# A nanobody against a CXXX repeat peptide modification system protein

The target is a CXXX repeat peptide modification system protein from Eubacteriales, possibly a single domain of it.

Target sequence: MMNHIKVGKVTVAEKNFMLPIYNRRASLEELILTVSEKVHPDLYGKINNDLASTRIEYDNWWQKMQQKYSWKVNQNGYWIMDFNTCEVMLNEECEQANV

Starting nanobody: QVQLQESGGGLVQAGGSLKLSCTASGLRISLYPMGWFRQIARKKREFVASIGAYPGITNYLDSVKGRFIISRDDAKNTLYLQMNSLKPEDTAVYYCAAMVPRARLGSTDSAIYWGQGTQVTVSS

Predicted structure:
Amino acid sequence: MMNHIKVGKVTVAEKNFMLPIYNRRASLEELILTVSEKVHPDLYGKINNDLASTRIEYDNWWQKMQQKYSWKVNQNGYWIMDFNTCEVMLNEECEQANV
Amino acid sequence: QVQLQESGGGLVQAGGSLKLSCTASGLRISLYPMGWFRQIARKKREFVASIGAYPGITNYLDSVKGRFIISRDDAKNTLYLQMNSLKPEDTAVYYCAAMVPRARLGSTDSAIYWGQGTQVTVSS
Repeated sequence: MMNHIKVGKVTVAEKNFMLPIYNRRASLEELILTVSEKVHPDLYGKINNDLASTRIEYDNWWQKMQQKYSWKVNQNGYWIMDFNTCEVMLNEECEQANV
Repeated sequence: QVQLQESGGGLVQAGGSLKLSCTASGLRISLYPMGWFRQIARKKREFVASIGAYPGITNYLDSVKGRFIISRDDAKNTLYLQMNSLKPEDTAVYYCAAMVPRARLGSTDSAIYWGQGTQVTVSS
């Protein structure tokens, strides 16, 4: 089942600021899965560098939102956004080992 | 725990069609980029198709463009791959993947969750 907790919302303007960062990260993460570091080391390096920069922008936005809204945090959870609704969730991973 | 479960593989004649399903538990697929990959034995997994979280932009391996259609049903938390005009070279184990960009207190990382795989065999 889904293991998420709605913690709040952001404004449309805040969502619109994040959206290109999110999409760029997703595209770079997809692209790096298709490029061999062994065969194309220069291209792989460029993609990895761009991804690192994009992850910093991604993290900075989340830090600003957490500072503004003071959402609940959880050591084992991560934030995600529903871009259709501007809702922010804290998604918690289920542990399998404690059956 | 995130689990992805594929189904719908099987044996099909060249020119035929199959529809693969991938049902997720432990995450909402509507929130994440999702993809299909395939693997022939002892080769690296090959990208087949992806669909973004928003606005759901699709991408395809050139050799499957026009034959395969990725889609998802958010209410069923299920990703699909409609495979038409199948060719023997499409024979592979097909894997569902969720590409999860994590954000936690001052750090980011990515996780890729893989399904168990479903065999697709296309006879000549």

The site spans a helical face, including the target's Y22, R25, E30 and Y58, and a neighbouring sheet carrying Y78, W79 and I80. Numbering is sequential along each chain, with no antibody scheme applied. All structures and binding effects here come from a computer model, and none is measured. Each mutant is built from and compared with the template, the best design so far.

## The three loops across helix and sheet

The first mutant combines Y54M and P101R. The binder's Y54 in CDR2 rests on the target's L19, F83 and N84, while P101 in CDR3 lies against the target's Y22 and R25. Predicted binding is weaker, and the model cannot place the mutant reliably. Losing the aromatic ring could be responsible, as could bringing an arginine near the target's R25.

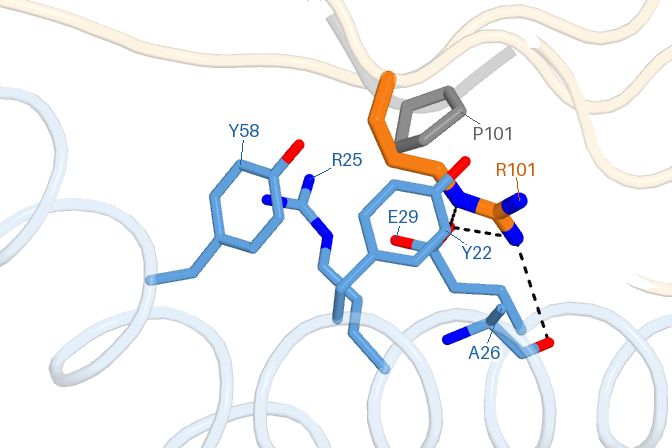
P101R beside the target's Y22, R25, E29 and Y58, with the old side chain gray, the new one orange and target residues blue. In every panel, a dashed line is a polar contact in that particular model; some don't hold up in repeat predictions, and the text doesn't count them.

A53R and A103V enlarge two alanines. A53 in CDR2 touches the target's Y22; A103 in CDR3 meets the target's Y58 and W62 and pairs backbones with W79. This mutant comes out behind in the prediction, with no dependable pose. Either site may lack room for more bulk.

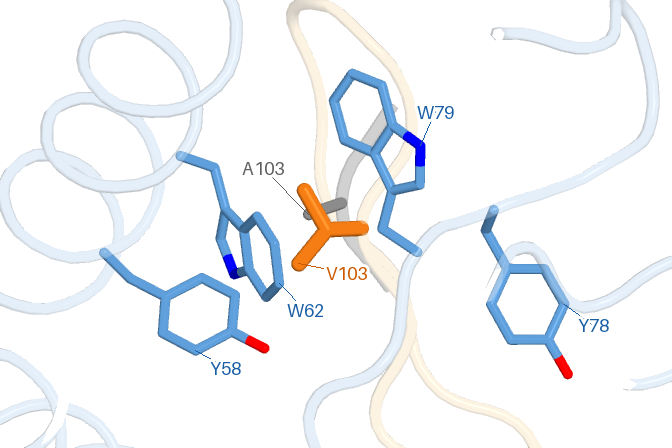
A103V among the target's Y58, W62, Y78 and W79.

In CDR1, G26N replaces a glycine with no steady contact, and R28E an arginine lying against the target's H4. Predicted affinity is far lower, and the binding geometry is uncertain. The loop may need glycine's flexibility, or an acid may be unwelcome near the target's D82.

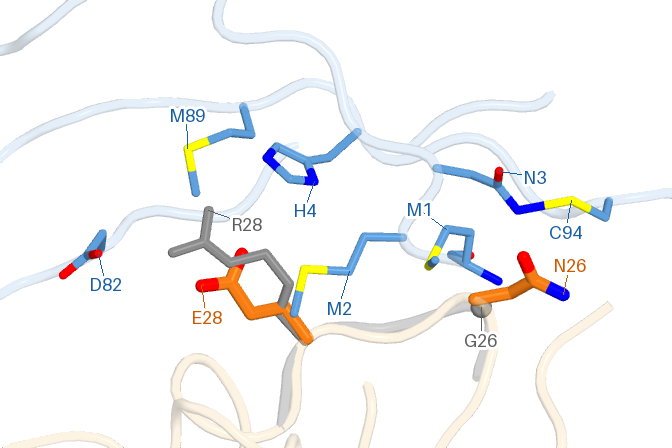
R28E and G26N, laid onto the template's pose, near the target's N3, H4, D82 and M89.

G52R adds a side chain where CDR2 has no steady contact, and L105P replaces a CDR3 leucine resting on the target's W79. Predicted binding is stronger, and both swaps enter the template. R52 reaches the target's A26, hydrogen-bonds to S27 and forms a salt bridge with E30. P105 keeps the W79 contact and may stiffen the loop. Either swap could account for the gain.

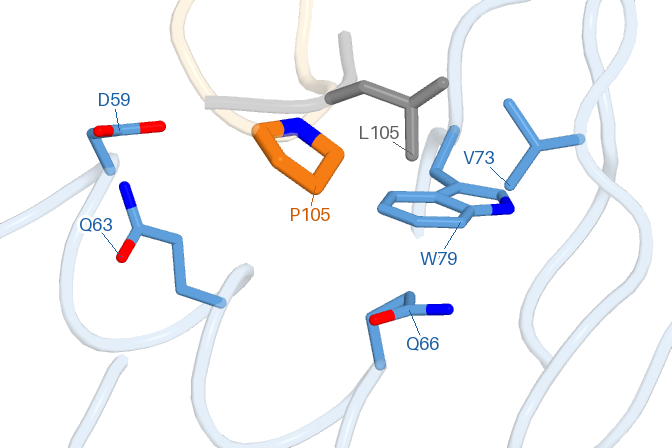
L105P beside the target's Q66, V73 and W79.

## The sheet and its borders

L31H and Y32L alter CDR1. L31 sits on the target's H4, I80, D82 and M89, while Y32 touches I80 and hydrogen-bonds to H4 and N91. The mutant falls behind in the prediction. H31 keeps most of leucine's contacts, but L32 only grazes the target's Y22. Losing the tyrosine's hydrogen bonds and packing is a plausible cause.

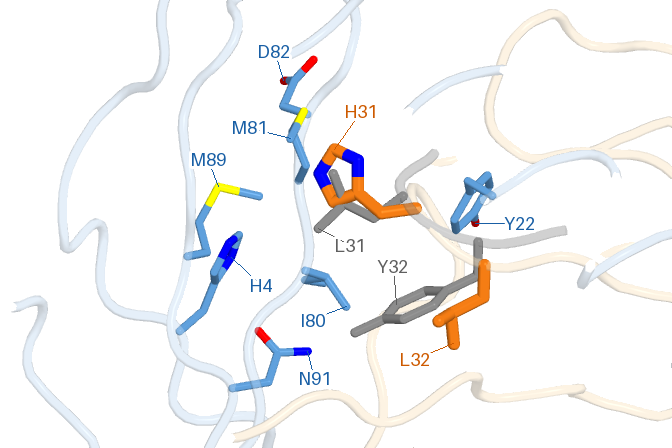
L31H and Y32L near the target's H4, Y22, I80 and N91.

R102F and R104N remove two CDR3 arginines that lie against the target's Y78. R102 also forms a salt bridge with the target's E93, and R104 hydrogen-bonds to the backbone of its Q75. Predicted affinity is lower. F102 retains the Y78 contact, but N104 hardly reaches the target, and the binder's A103 loses its backbone bond to the target's W79. The loop probably sits less securely on the sheet.

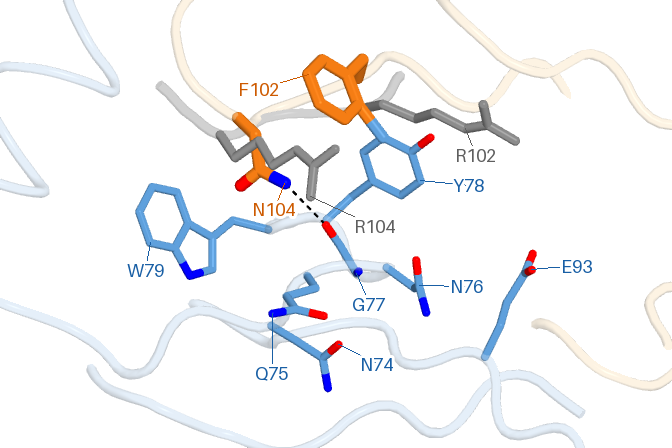
R104N and R102F by the target's Q75, Y78, W79 and E93.

R102Y changes only the arginine that touches the target's Y78 and pairs with E93. Predicted binding is about the same, so the template stays. Y102 keeps the Y78 contact without the salt bridge. That bridge appears dispensable, which casts suspicion on R104N in the previous mutant.

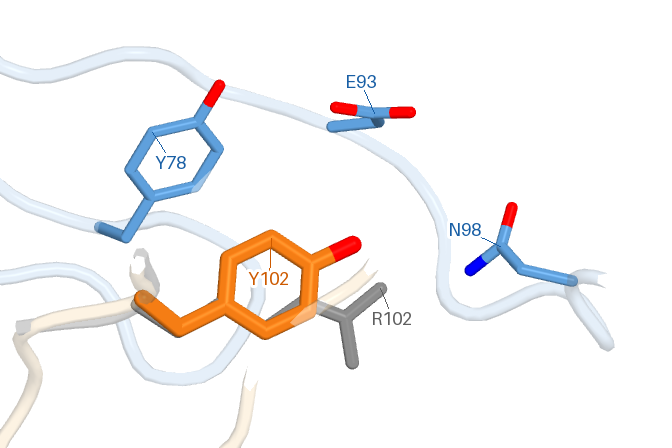
R102Y with the target's Y78, E93 and N98.

R28N replaces the CDR1 arginine against the target's H4, and S110E the CDR3 serine hydrogen-bonded to the target's R25 and E29. The mutant comes out far behind in the prediction and has no settled pose. A glutamate could be repelled by the target's E29, though the change at the binder's position 28 may also contribute.

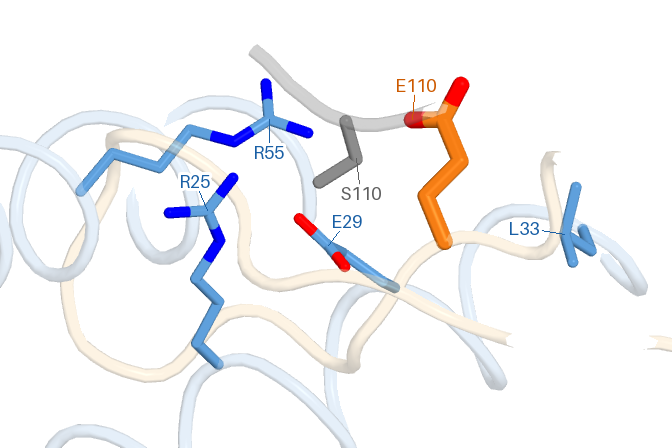
S110E, laid onto the template's pose, near the target's R25, E29, L33 and R55.

L31F puts a ring in place of the leucine on the target's H4, I80, D82 and M89. Predicted affinity is essentially unchanged, and the swap is not kept. F31 adds the target's M81 and a backbone hydrogen bond to Y22, but CDR3 loses some packing against the target's Y78 and W79. The effects may cancel.

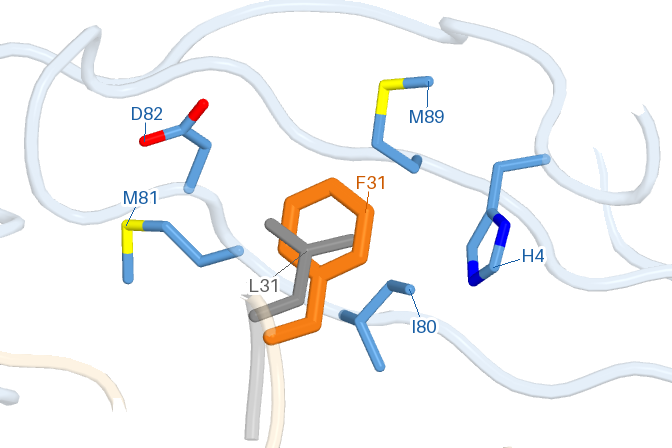
L31F against the target's H4, I80, M81, D82 and M89.

## The edges of the site

T108I replaces a CDR3 threonine that touches the target's R55 and D59 and bonds through its backbone to R25 and R55. The prediction puts it level with the template, which stays. I108 touches the target's R55, Y58 and D59 without those bonds, so nonpolar contact may simply compensate for polar contact.

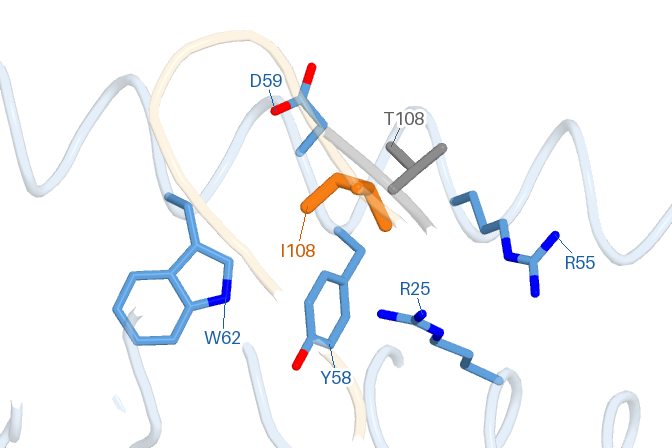
T108I among the target's R25, R55, Y58 and D59.

R28Y exchanges the arginine on the target's H4 for an aromatic residue. Predicted binding holds about steady, and the template is unchanged. Y28 also rests on H4, suggesting that a large side chain serves here without a positive charge.

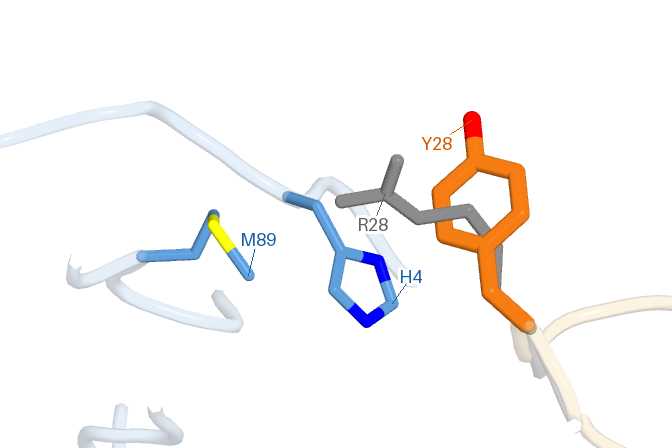
R28Y next to the target's H4 and M89.

P55S changes a CDR2 proline that just brushes the target's N23. With it, R104G removes the side chain that lies on the target's Y78 and bonds to Q75's backbone. Predicted binding is much weaker, with no trustworthy placement. Both swaps could loosen their loops, and glycine cannot supply arginine's contacts.

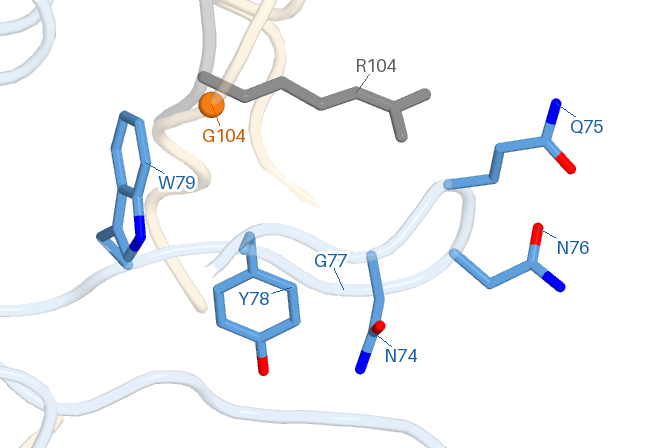
R104G near the target's Q75, G77, Y78 and W79.

L31I reshapes the leucine on the target's H4, I80, D82 and M89, while D109Y replaces a CDR3 aspartate whose backbone bonds to the target's R25. Predicted affinity is lower. Y109 keeps that bond, but I31 no longer reaches the target's M89. Isoleucine may fit less well, or the lost negative charge near the target's R25 may matter.

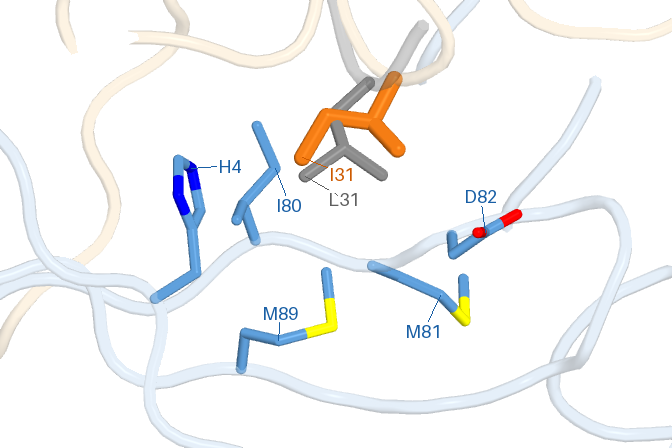
L31I with the target's H4, I80, D82 and M89.

V100Y enlarges a CDR3 valine with no steady contact, and R104D reverses the charge of the arginine by the target's Y78 and Q75. The mutant lands far behind in the prediction, and its pose is unresolved. Tyrosine may crowd the interface, and a short acid is probably a poor substitute for R104.

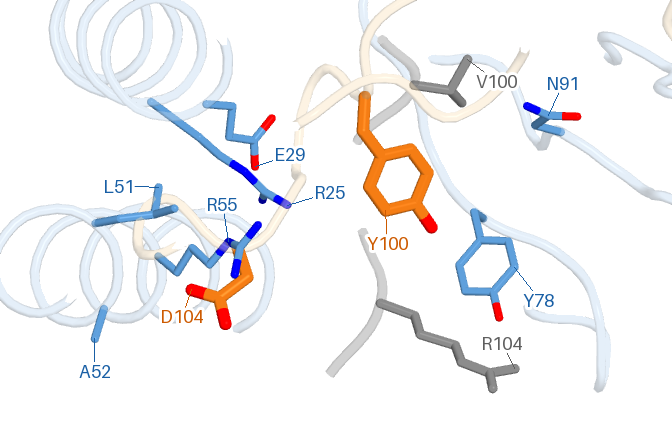
R104D and V100Y, laid onto the template's pose, with the target's R25, E29, R55 and Y78.

## The helical face and the sheet beside it

P33K replaces a CDR1 proline touching the target's Y22 and A26. T108S trims the threonine that touches the target's R55 and D59 and bonds through its backbone to R25 and R55. This mutant comes out ahead in the prediction and becomes the template. K33 hydrogen-bonds to the target's S27 and forms a salt bridge with E30, while S108 hydrogen-bonds to the target's R25 and D59. Both seem to suit this charged surface, and their contributions cannot be separated.

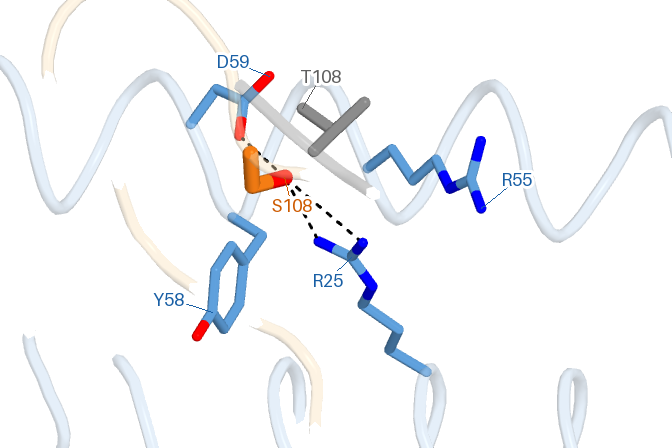
T108S with the target's R25, R55, Y58 and D59.

P101E replaces the proline that now touches the target's Y22, R25 and Y58, with a backbone hydrogen bond to Y58. Predicted binding is weaker. E101 keeps the Y22 and R25 contacts, but loses Y58 and sits near the target's E29. Repulsion between the two acids is a likely cost.

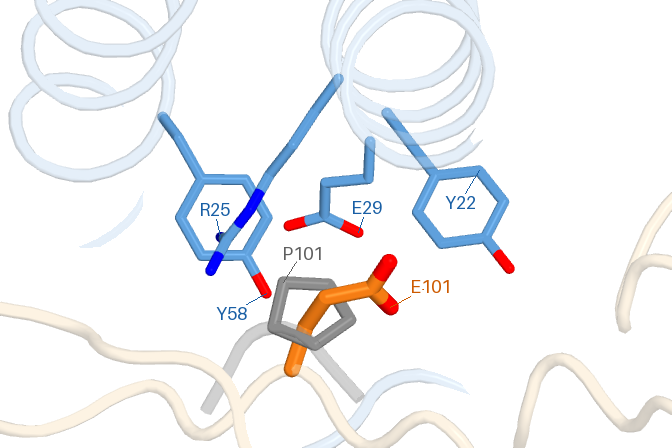
P101E among the target's Y22, R25, E29 and Y58.

L31Y enlarges the leucine now on the target's H4, I80 and D82, and Y113F removes the CDR3 hydroxyl bonded to the target's E93. Predicted affinity is much lower. Y31 keeps leucine's contacts and adds the target's M89, while F113 has no steady contact. The lost hydrogen bond and the larger ring are both suspects, though the contacts hardly explain so large a drop.

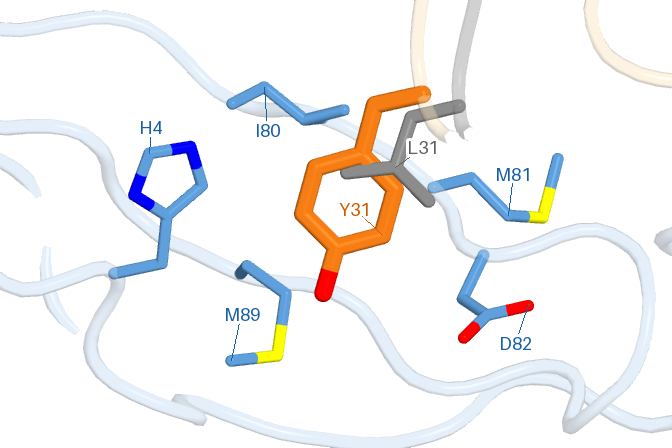
L31Y against the target's H4, I80, D82 and M89.

L31F returns on the current template, where leucine touches the target's H4, I80 and D82. It comes out behind in the prediction. F31 adds the target's M81 and M89, but the binder's Y32 loses packing with the target's Y78, and its P101 and S108 lose contacts with Y58. The ring may shift the binder, at a greater cost than on the earlier template.

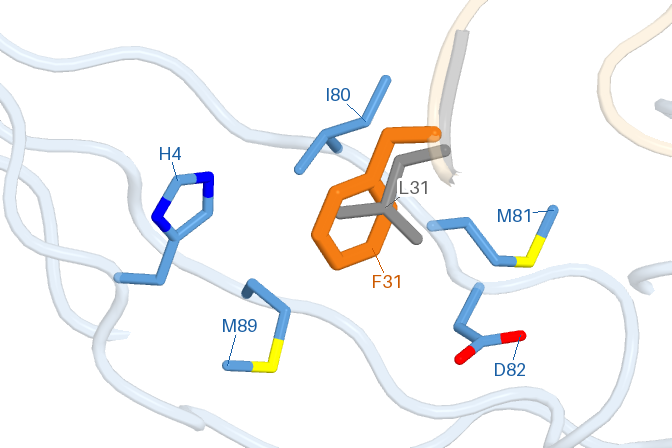
L31F beside the target's H4, I80, M81, D82 and M89.

P101F puts an aromatic side chain where proline meets the target's Y22, R25 and Y58. Predicted binding is far stronger, and the swap joins the template. F101 retains those contacts and the backbone bond to Y58, and extends to the target's A26 and E29. A large neutral ring probably fills this space better than proline, without the charge of glutamate or arginine.

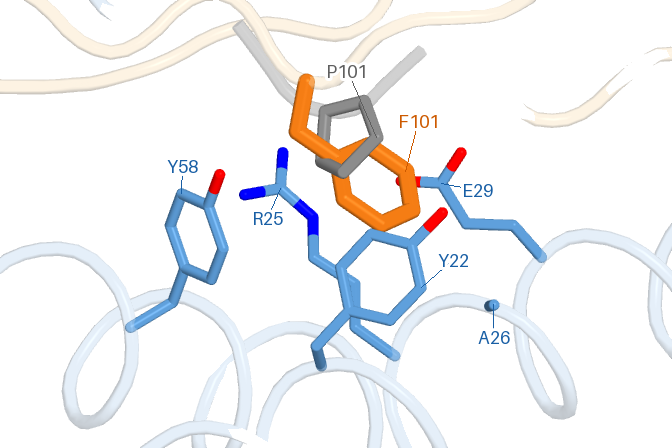
P101F surrounded by the target's Y22, R25, A26, E29 and Y58.

## The whole interface

The best design carries P33K, G52R, P101F, L105P and T108S. Its predicted binding is far stronger than the starting nanobody's, and its modelled interface is confident.

Final nanobody: QVQLQESGGGLVQAGGSLKLSCTASGLRISLYKMGWFRQIARKKREFVASIRAYPGITNYLDSVKGRFIISRDDAKNTLYLQMNSLKPEDTAVYYCAAMVFRARPGSSDSAIYWGQGTQVTVSS

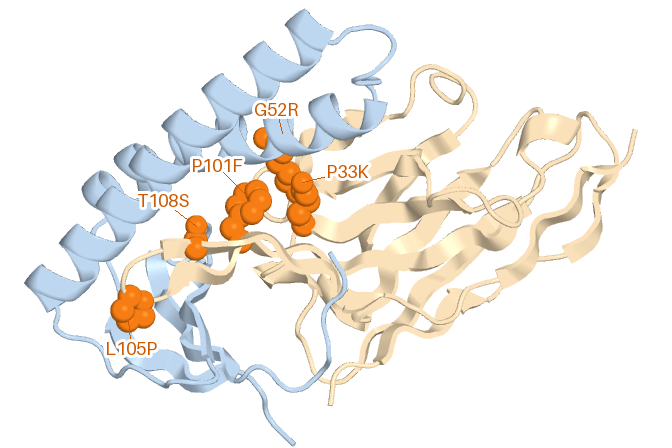
The final complex, with the target pale blue, the binder pale orange and side chains that differ from the start as orange spheres.

On the helical face, the predictions most clearly favor phenylalanine at binder position 101, between the target's Y22, R25 and Y58. They also favor long basic side chains facing the target's S27 and E30. In the final model, K33 holds the salt bridge to the target's E30, while R52 hydrogen-bonds to its N23 and S27. The binder's small hydroxyl residues, S108 and S110, suit the target's R25, E29 and D59.

On the sheet, the predictions favor keeping the binder's L31 and Y32 over the target's H4 and I80, A103 and P105 against its W79, and R104 along its Y78. The binder's Y54 and Y113 also look worth retaining. For all of these but L31, the evidence comes only from paired swaps. Binder positions 28 and 102 accept tyrosine with little predicted change.

The predictions argue against acids near the target's E29, extra bulk at binder position 31 and, more tentatively, shorter side chains at binder position 104.